Q: The target is a bacterial DUF4442 domain-containing protein, or possibly one domain of it: MLSRLIPNIEKSGNPIRDGWDRLHSLPGGRQIFSRLVGRMAPYTGTVGATIVELEPNRSKVELRDRRSVRNHLRSIHAVALINLAELAGNIVVAYAQPDDARFIVTRISMDYLKKARGTLTAVCEVEVPQNNERQELEVPVEIFDAEGDVVARATLHSLLGPKKSA

The starting design is an 86-residue minibinder: HMTDEEKIKEYLEIAAKLLEELKKKAEELKDEEIKKLFFQHLDTFIELYNVYKKYAKKMPKKVISALEFLIKMLIKAIKFVEEELQ

What is the site like?

A: Its helices present hydrophobic Leu2, Leu5, Leu23, Ile32 and Leu36 alongside charged Asp18, Arg22, Arg35 and Arg39. Loops add Ile6, Ile9, Leu26 and Pro27. The binder meets this surface with three helices. Every structure and outcome here is computed, so any verdict on binding is a prediction rather than a measurement.

Q: Take Glu10Lys, His41Phe and Thr44Asp. In helix 1, Glu10 touches target Leu5. In helix 2, His41 and Thr44 hydrogen-bond to target Arg39, and Thr44 also touches Leu36.

A: This design outperforms the start in silico and becomes the current lead. Lys10 still touches Leu5, Phe41 packs against Leu36 and Arg39, and Asp44 forms salt bridges with Arg35 and Arg39. An acid between arginines and a ring against leucine both plausibly help, though their effects are not separated.

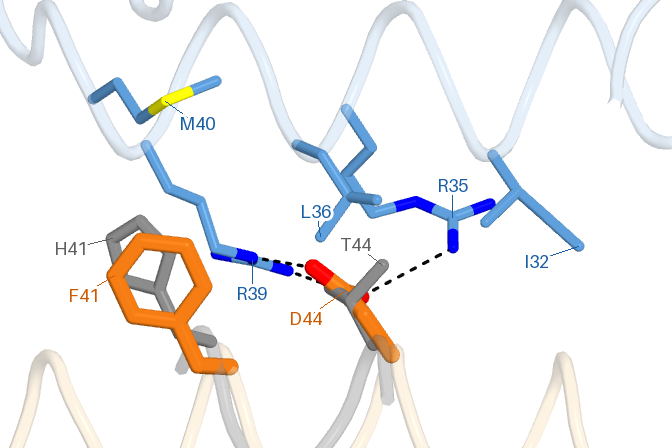
Thr44Asp and His41Phe beside target Arg35, Leu36 and Arg39, with old side chains gray, new ones orange and target residues blue. In every panel, a dashed line is a polar contact in that particular model; the text goes by what most predictions agree on, which may be fewer bonds.

Q: What about Val51Ile and Ala66Phe? Val51 grazes target Pro27, while Ala66, in helix 3, brushes Arg22, Leu23 and Leu26.

A: The pair underperforms the current lead in silico by a wide margin. Phe66 packs on target Leu23, but binder Phe69 loses that contact, and binder Glu68 and Lys72 lose their salt bridges. The added bulk may push helix 3 out of place.

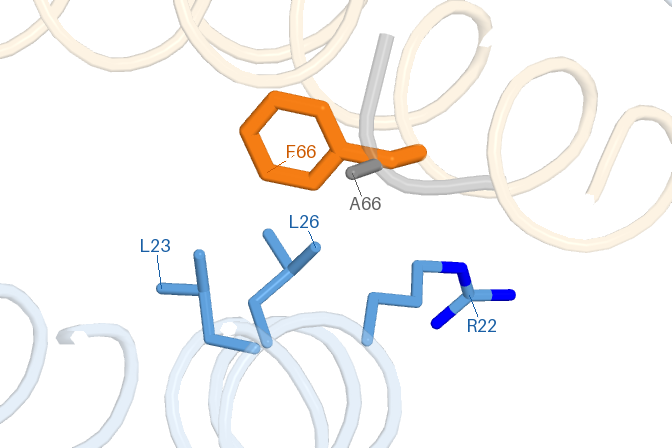
Ala66Phe with target Arg22, Leu23 and Leu26.

Q: And Leu48His, Val51Ala and Phe69Met? Leu48 contacts target Leu23 and Ile32, Val51 skims Pro27, and Phe69 lies across Asp18, Gly19, Arg22 and Leu23.

A: In silico, this design underperforms badly, with no reliable placement on the target. Polar histidine may suit the hydrophobic patch poorly, but any of the edits could contribute.

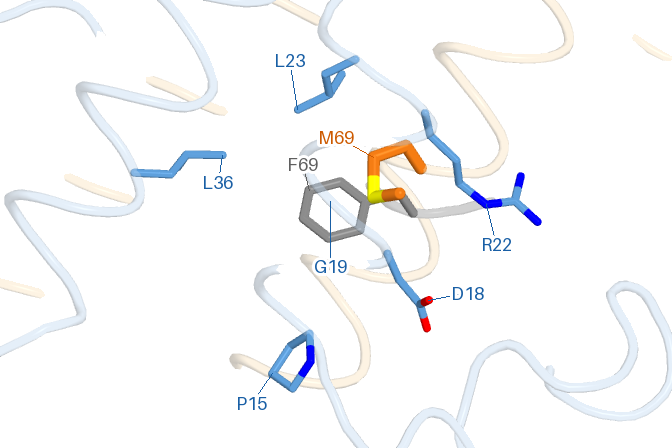
Phe69Met with target Asp18, Gly19, Arg22 and Leu23.

Q: How do Leu22Phe and Tyr55Asn fare? Binder Leu22 has no persistent target contact, and Tyr55 rests on target Pro27.

A: They underperform in silico. Asn55 still reaches Pro27, and Phe22 stays off the interface. Aromatic rings pack well on proline, so asparagine may be a poorer partner, though Phe22 could also disturb the binder's fold.

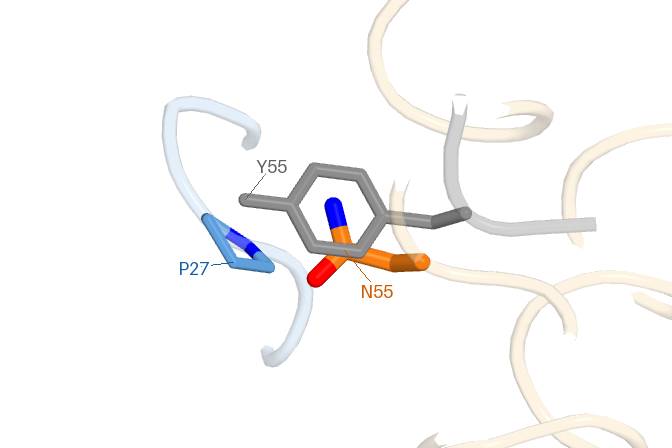
Tyr55Asn beside target Pro27.

Q: Consider Tyr11Ile, Ile71Ser and Lys72Phe. Tyr11 hydrogen-bonds to target Leu5's backbone and, like Ile71, touches Ile6. Lys72 touches Ile9 and pairs with Asp18.

A: The design underperforms heavily in silico. The binder shifts, Ser71 only grazes Ile6, and Phe72 packs on Ile9 and Pro15. Losing the hydrogen bond and salt bridge probably costs more than the new packing returns.

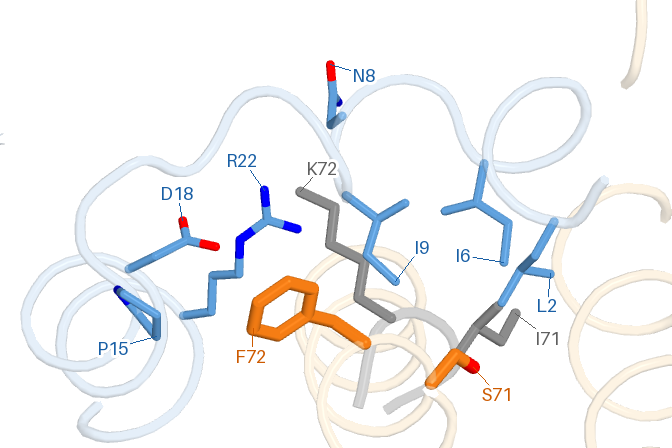
Lys72Phe and Ile71Ser with target Ile6, Ile9, Pro15 and Asp18.

Q: What of Gln40Glu, Lys62Leu and Glu68Leu? Gln40 hydrogen-bonds to target Arg39, Lys62 lies against Ser25 and Leu26, and Glu68 touches Ile6 and pairs with Arg22.

A: They underperform severely in silico, leaving the binder's position uncertain. Leucine cannot replace Glu68's salt bridge, which is one possible cause.

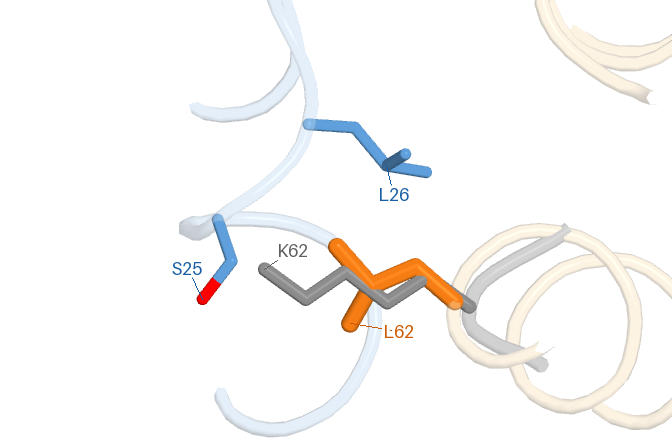
Lys62Leu near target Ser25 and Leu26.

Q: Suppose the edits are Lys62Asp and Ala66Ile, replacing the lysine against target Ser25 and Leu26 and the alanine brushing Arg22, Leu23 and Leu26.

A: That underperforms the current lead in silico. Asp62 makes no lasting contact. Ile66 packs on Leu23 and Leu26, but binder Phe69 again loses Leu23, suggesting that a larger residue at 66 crowds its neighbor.

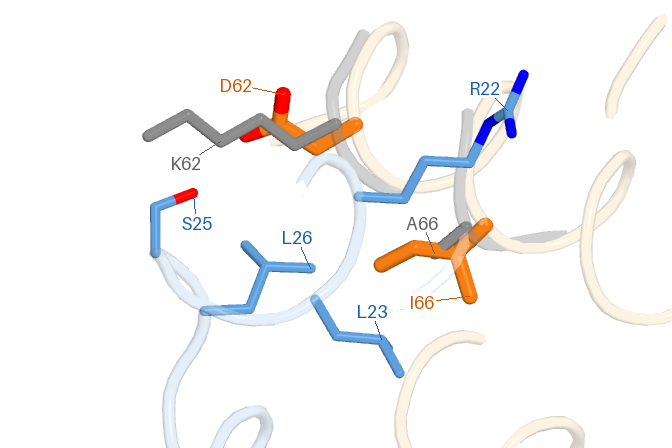
Ala66Ile and Lys62Asp with target Leu23, Ser25 and Leu26.

Q: And Tyr52Leu with Phe69Ser? Tyr52, in helix 2, packs on target Leu23 and Leu26, while Phe69 covers Asp18, Gly19, Arg22 and Leu23.

A: The design roughly ties in silico, so the current lead stays. Leu52 keeps Leu26, Ser69 touches only Arg22, and binder Met73 gains target Leu36. Either Phe69 is dispensable here, or the smaller residue at 52 offsets its loss.

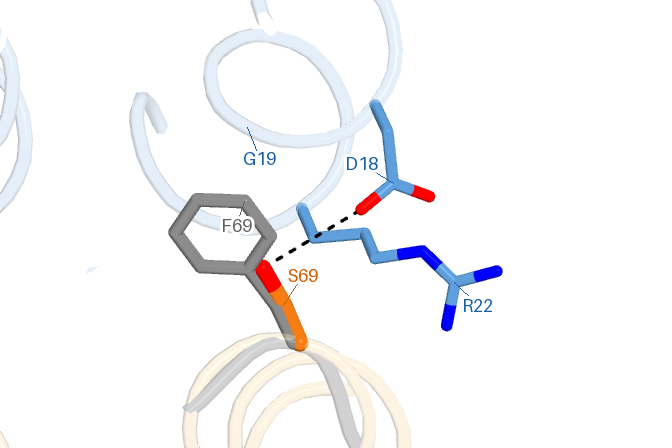
Phe69Ser with target Asp18, Gly19 and Arg22, the old binder overlaid on the new pose.

Q: What happens with Leu37Ile and Phe41Met? Both original residues touch target Arg39, and Phe41 also meets Leu36.

A: In silico, the pair underperforms. Ile37 scarcely reaches Arg39, and Met41 keeps Arg39 but loses Leu36. Thinner packing here is a likely reason.

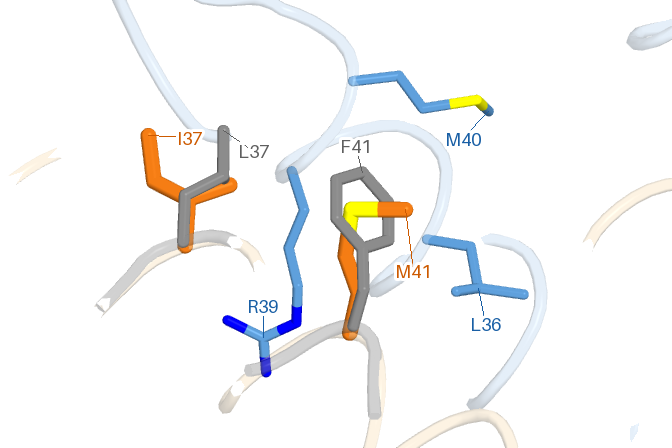
Phe41Met and Leu37Ile with target Leu36, Arg39 and Met40.

Q: How about Phe41Asp and Leu48Met? Phe41 spans target Leu36 and Arg39, and Leu48 spans Leu23 and Ile32.

A: This also underperforms in silico. Met48 keeps leucine's partners and Asp41 gains a salt bridge with Arg39, but binder positions 41 and 44 both lose Leu36. As with methionine, the result suggests that covering Leu36 from 41 matters, apparently more than added charge pairing.

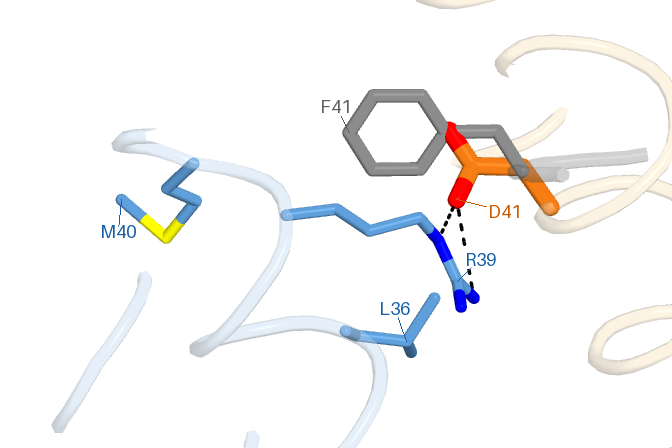
Phe41Asp with target Leu36, Arg39 and Met40.

Q: Take Ile14Asp and Gln40Leu. Ile14, in helix 1, touches target Leu2, and Gln40 hydrogen-bonds to Arg39.

A: The design underperforms sharply in silico, and no dependable complex emerges. Aspartate puts a charge where a hydrophobic contact sits in the current lead, which is probably unfavorable, though Leu40 may share the blame.

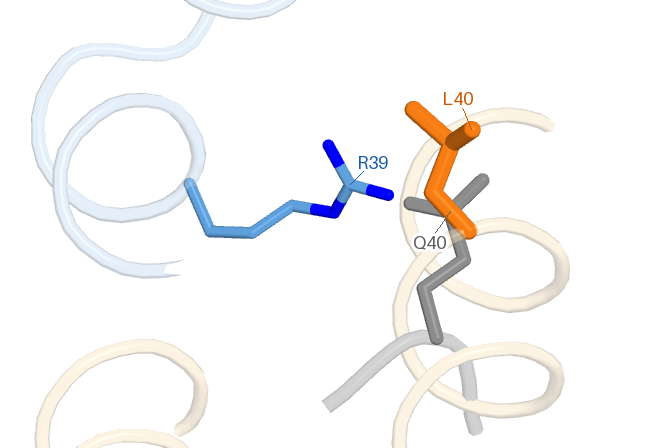
Gln40Leu beside target Arg39.

Q: What do Ser65Ala and Leu74Ile do? Ser65 hydrogen-bonds to target Arg22 through both backbone and side chain, while Leu74 has no regular target partner.

A: They underperform in silico. Ala65 keeps only the backbone bond, Ile74 stays off the target, and binder Leu48 loses Leu23. The serine hydroxyl probably helps hold Arg22, although Ile74 could act through the fold.

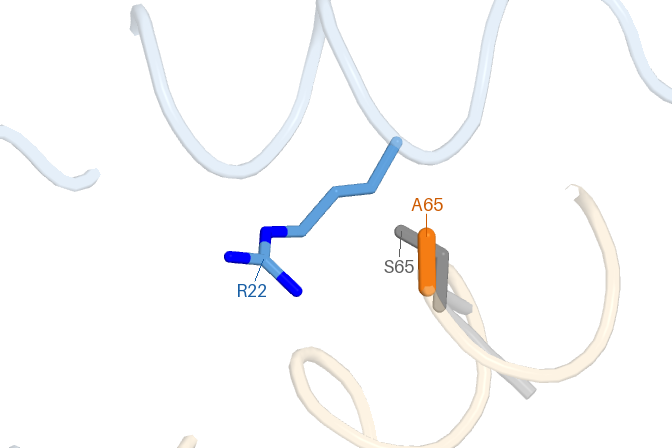
Ser65Ala beside target Arg22.

Q: And Asp44Val, Val63Leu and Lys76Asp? Asp44 pairs with target Arg35 and Arg39, Val63 grazes Leu26, and Lys76 hydrogen-bonds to Ser12's backbone.

A: These underperform by a long way in silico, with no trustworthy pose. Valine cannot pair with arginines and aspartate cannot donate lysine's hydrogen bond, so either loss could matter.

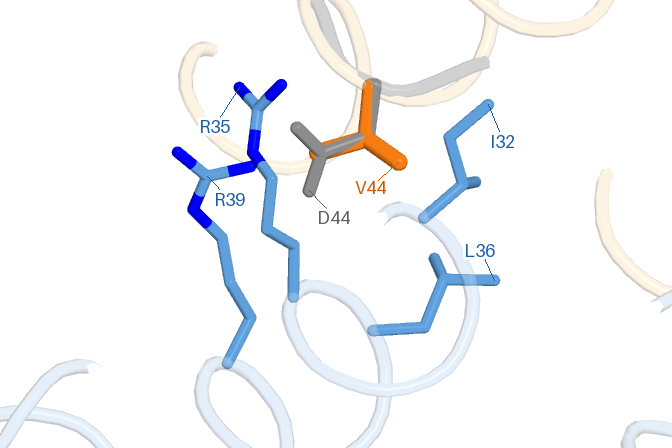
Asp44Val with target Ile32, Arg35, Leu36 and Arg39.

Q: Consider Met59Ile, Phe69Ser and Lys72Ala. Met59, in a loop, touches target Leu26 and Pro27. Phe69 covers Asp18, Gly19, Arg22 and Leu23, and Lys72 meets Ile9 and Asp18.

A: In silico, the design underperforms greatly, and its placement is unresolved. Ser69 is tolerated alongside Leu52, so suspicion falls on losing Lys72's salt bridge, on changing Met59, or on the combination.

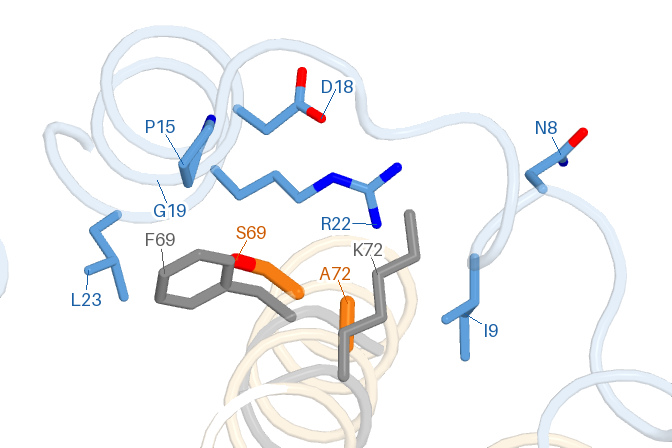
Phe69Ser and Lys72Ala with target Ile9, Asp18, Gly19 and Arg22.

Q: What about Glu68Asp and Phe69Asn? Glu68 touches target Ile6 and pairs with Arg22, next to Phe69's patch from Asp18 to Leu23.

A: They underperform drastically in silico, again without a credible pose. Aspartate keeps the charge but may be too short to serve both Ile6 and Arg22, while asparagine removes hydrophobic cover next door.

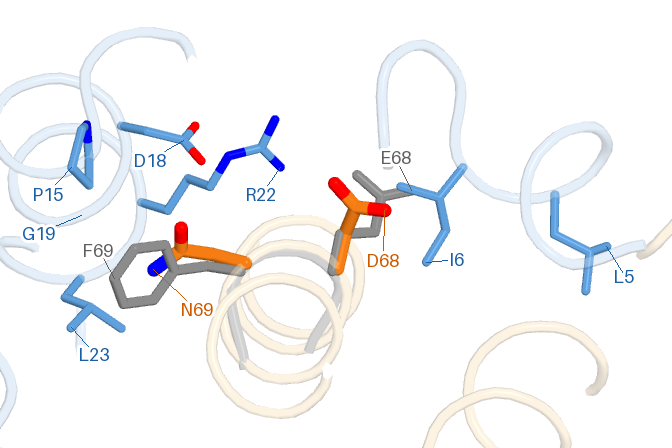
Phe69Asn and Glu68Asp with target Ile6, Asp18, Gly19 and Leu23, the variant overlaid on the earlier design's pose.

Q: How do Phe38Ala and Tyr52Ala fare? Phe38, in helix 2, has no consistent target contact, while Tyr52 packs on target Leu23 and Leu26.

A: This design outperforms the current lead in silico by a wide margin and replaces it. Neither alanine steadily touches the target. Binder Gln40 loses its hydrogen bond to Arg39, and Lys62 loses Leu26, so the contacts do not explain the gain. Removing bulk may let the helices settle better, but neither edit is tested alone.

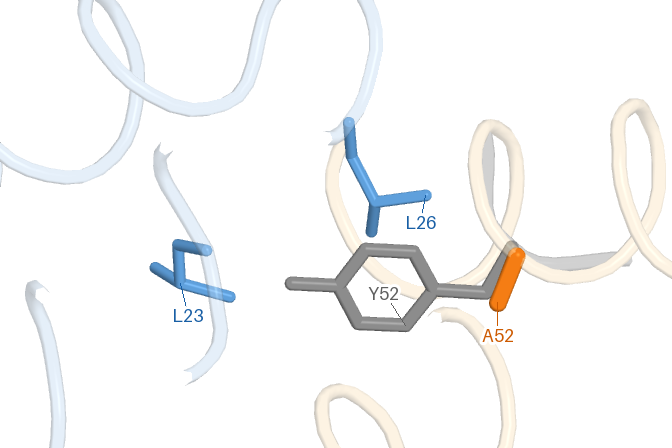
Tyr52Ala with target Leu23 and Leu26.

Q: From there, what about Gln40Phe and Val63Phe? Gln40 now just packs on target Arg39, and Val63 skims Leu26.

A: The pair underperforms the current lead in silico. Phe40 keeps Arg39, and Phe63 packs on Leu26 and Pro27. The extra contact brings no overall benefit, and the cause is unclear.

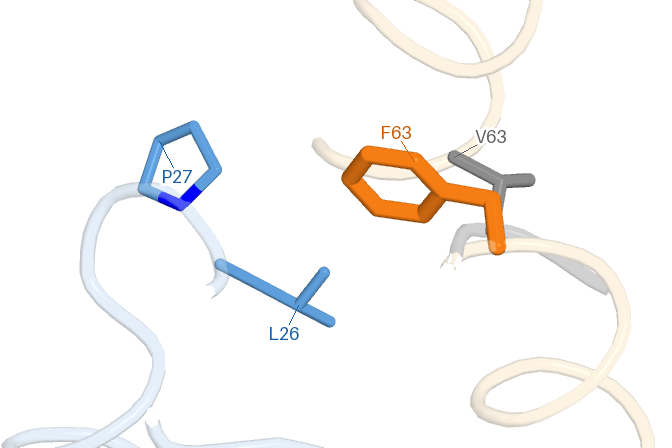
Val63Phe with target Leu26 and Pro27.

Q: And Tyr55Phe with Phe69Glu? Tyr55 rests on target Pro27, and Phe69 on Asp18, Gly19, Arg22 and Leu23.

A: They underperform in silico. Phe55 keeps Pro27. Glu69 pairs with Arg22 but loses Leu23 and sits near the like-charged Asp18, while binder Ser65 loses its hydrogen bonds to Arg22. Repulsion and disrupted bonding probably outweigh the new salt bridge.

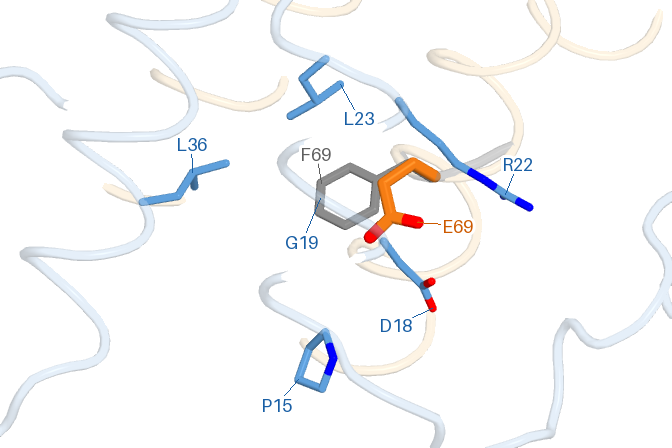
Phe69Glu with target Asp18, Gly19, Arg22 and Leu23.

Q: Which design is best overall?

A: The one carrying Glu10Lys, Phe38Ala, His41Phe, Thr44Asp and Tyr52Ala. It far outperforms the start in silico, with a confidently predicted interface: HMTDEEKIKKYLEIAAKLLEELKKKAEELKDEEIKKLAFQFLDDFIELYNVAKKYAKKMPKKVISALEFLIKMLIKAIKFVEEELQ

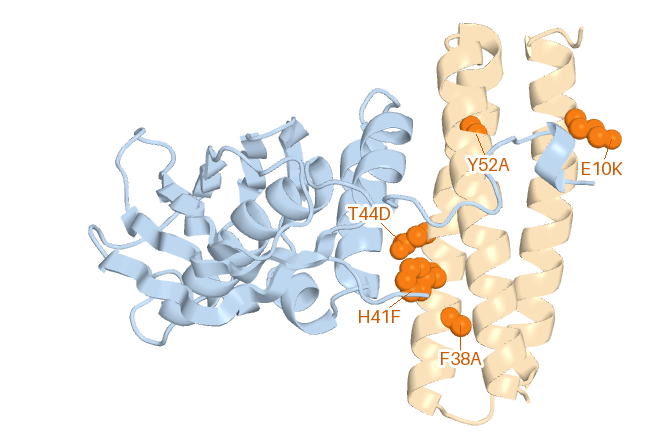
The whole final complex, with the target pale blue, the binder pale orange and side chains that differ from the start as orange spheres.

Q: What does this target want from a binder?

A: The predictions favor hydrophobic cover with well-placed charges, though grouped edits leave each position's share uncertain. On helix 2, that means an acid at 44 between target Arg35 and Arg39, phenylalanine at 41 over Leu36, leucine at 48 against Leu23 and Ile32, and a ring at 55 on Pro27. Binder Met59 covers Leu26 and Pro27.

On helix 3, they favor Ser65 and Glu68 holding target Arg22, and Lys72 pairing with Asp18. Phe69 covers the surface between, although serine passes in one combination. Binder Tyr11, Ile14, Ile71 and Ile75 cover the target's hydrophobic stretch from Leu2 to Ile9.

They also favor alanines at 38 and 52 together, and a small residue at 66. They disfavor acids at 14, 41 and 69, removal of the salt bridges at 44, 68 and 72, and bulk added at 63 or 66, even where it makes new contacts.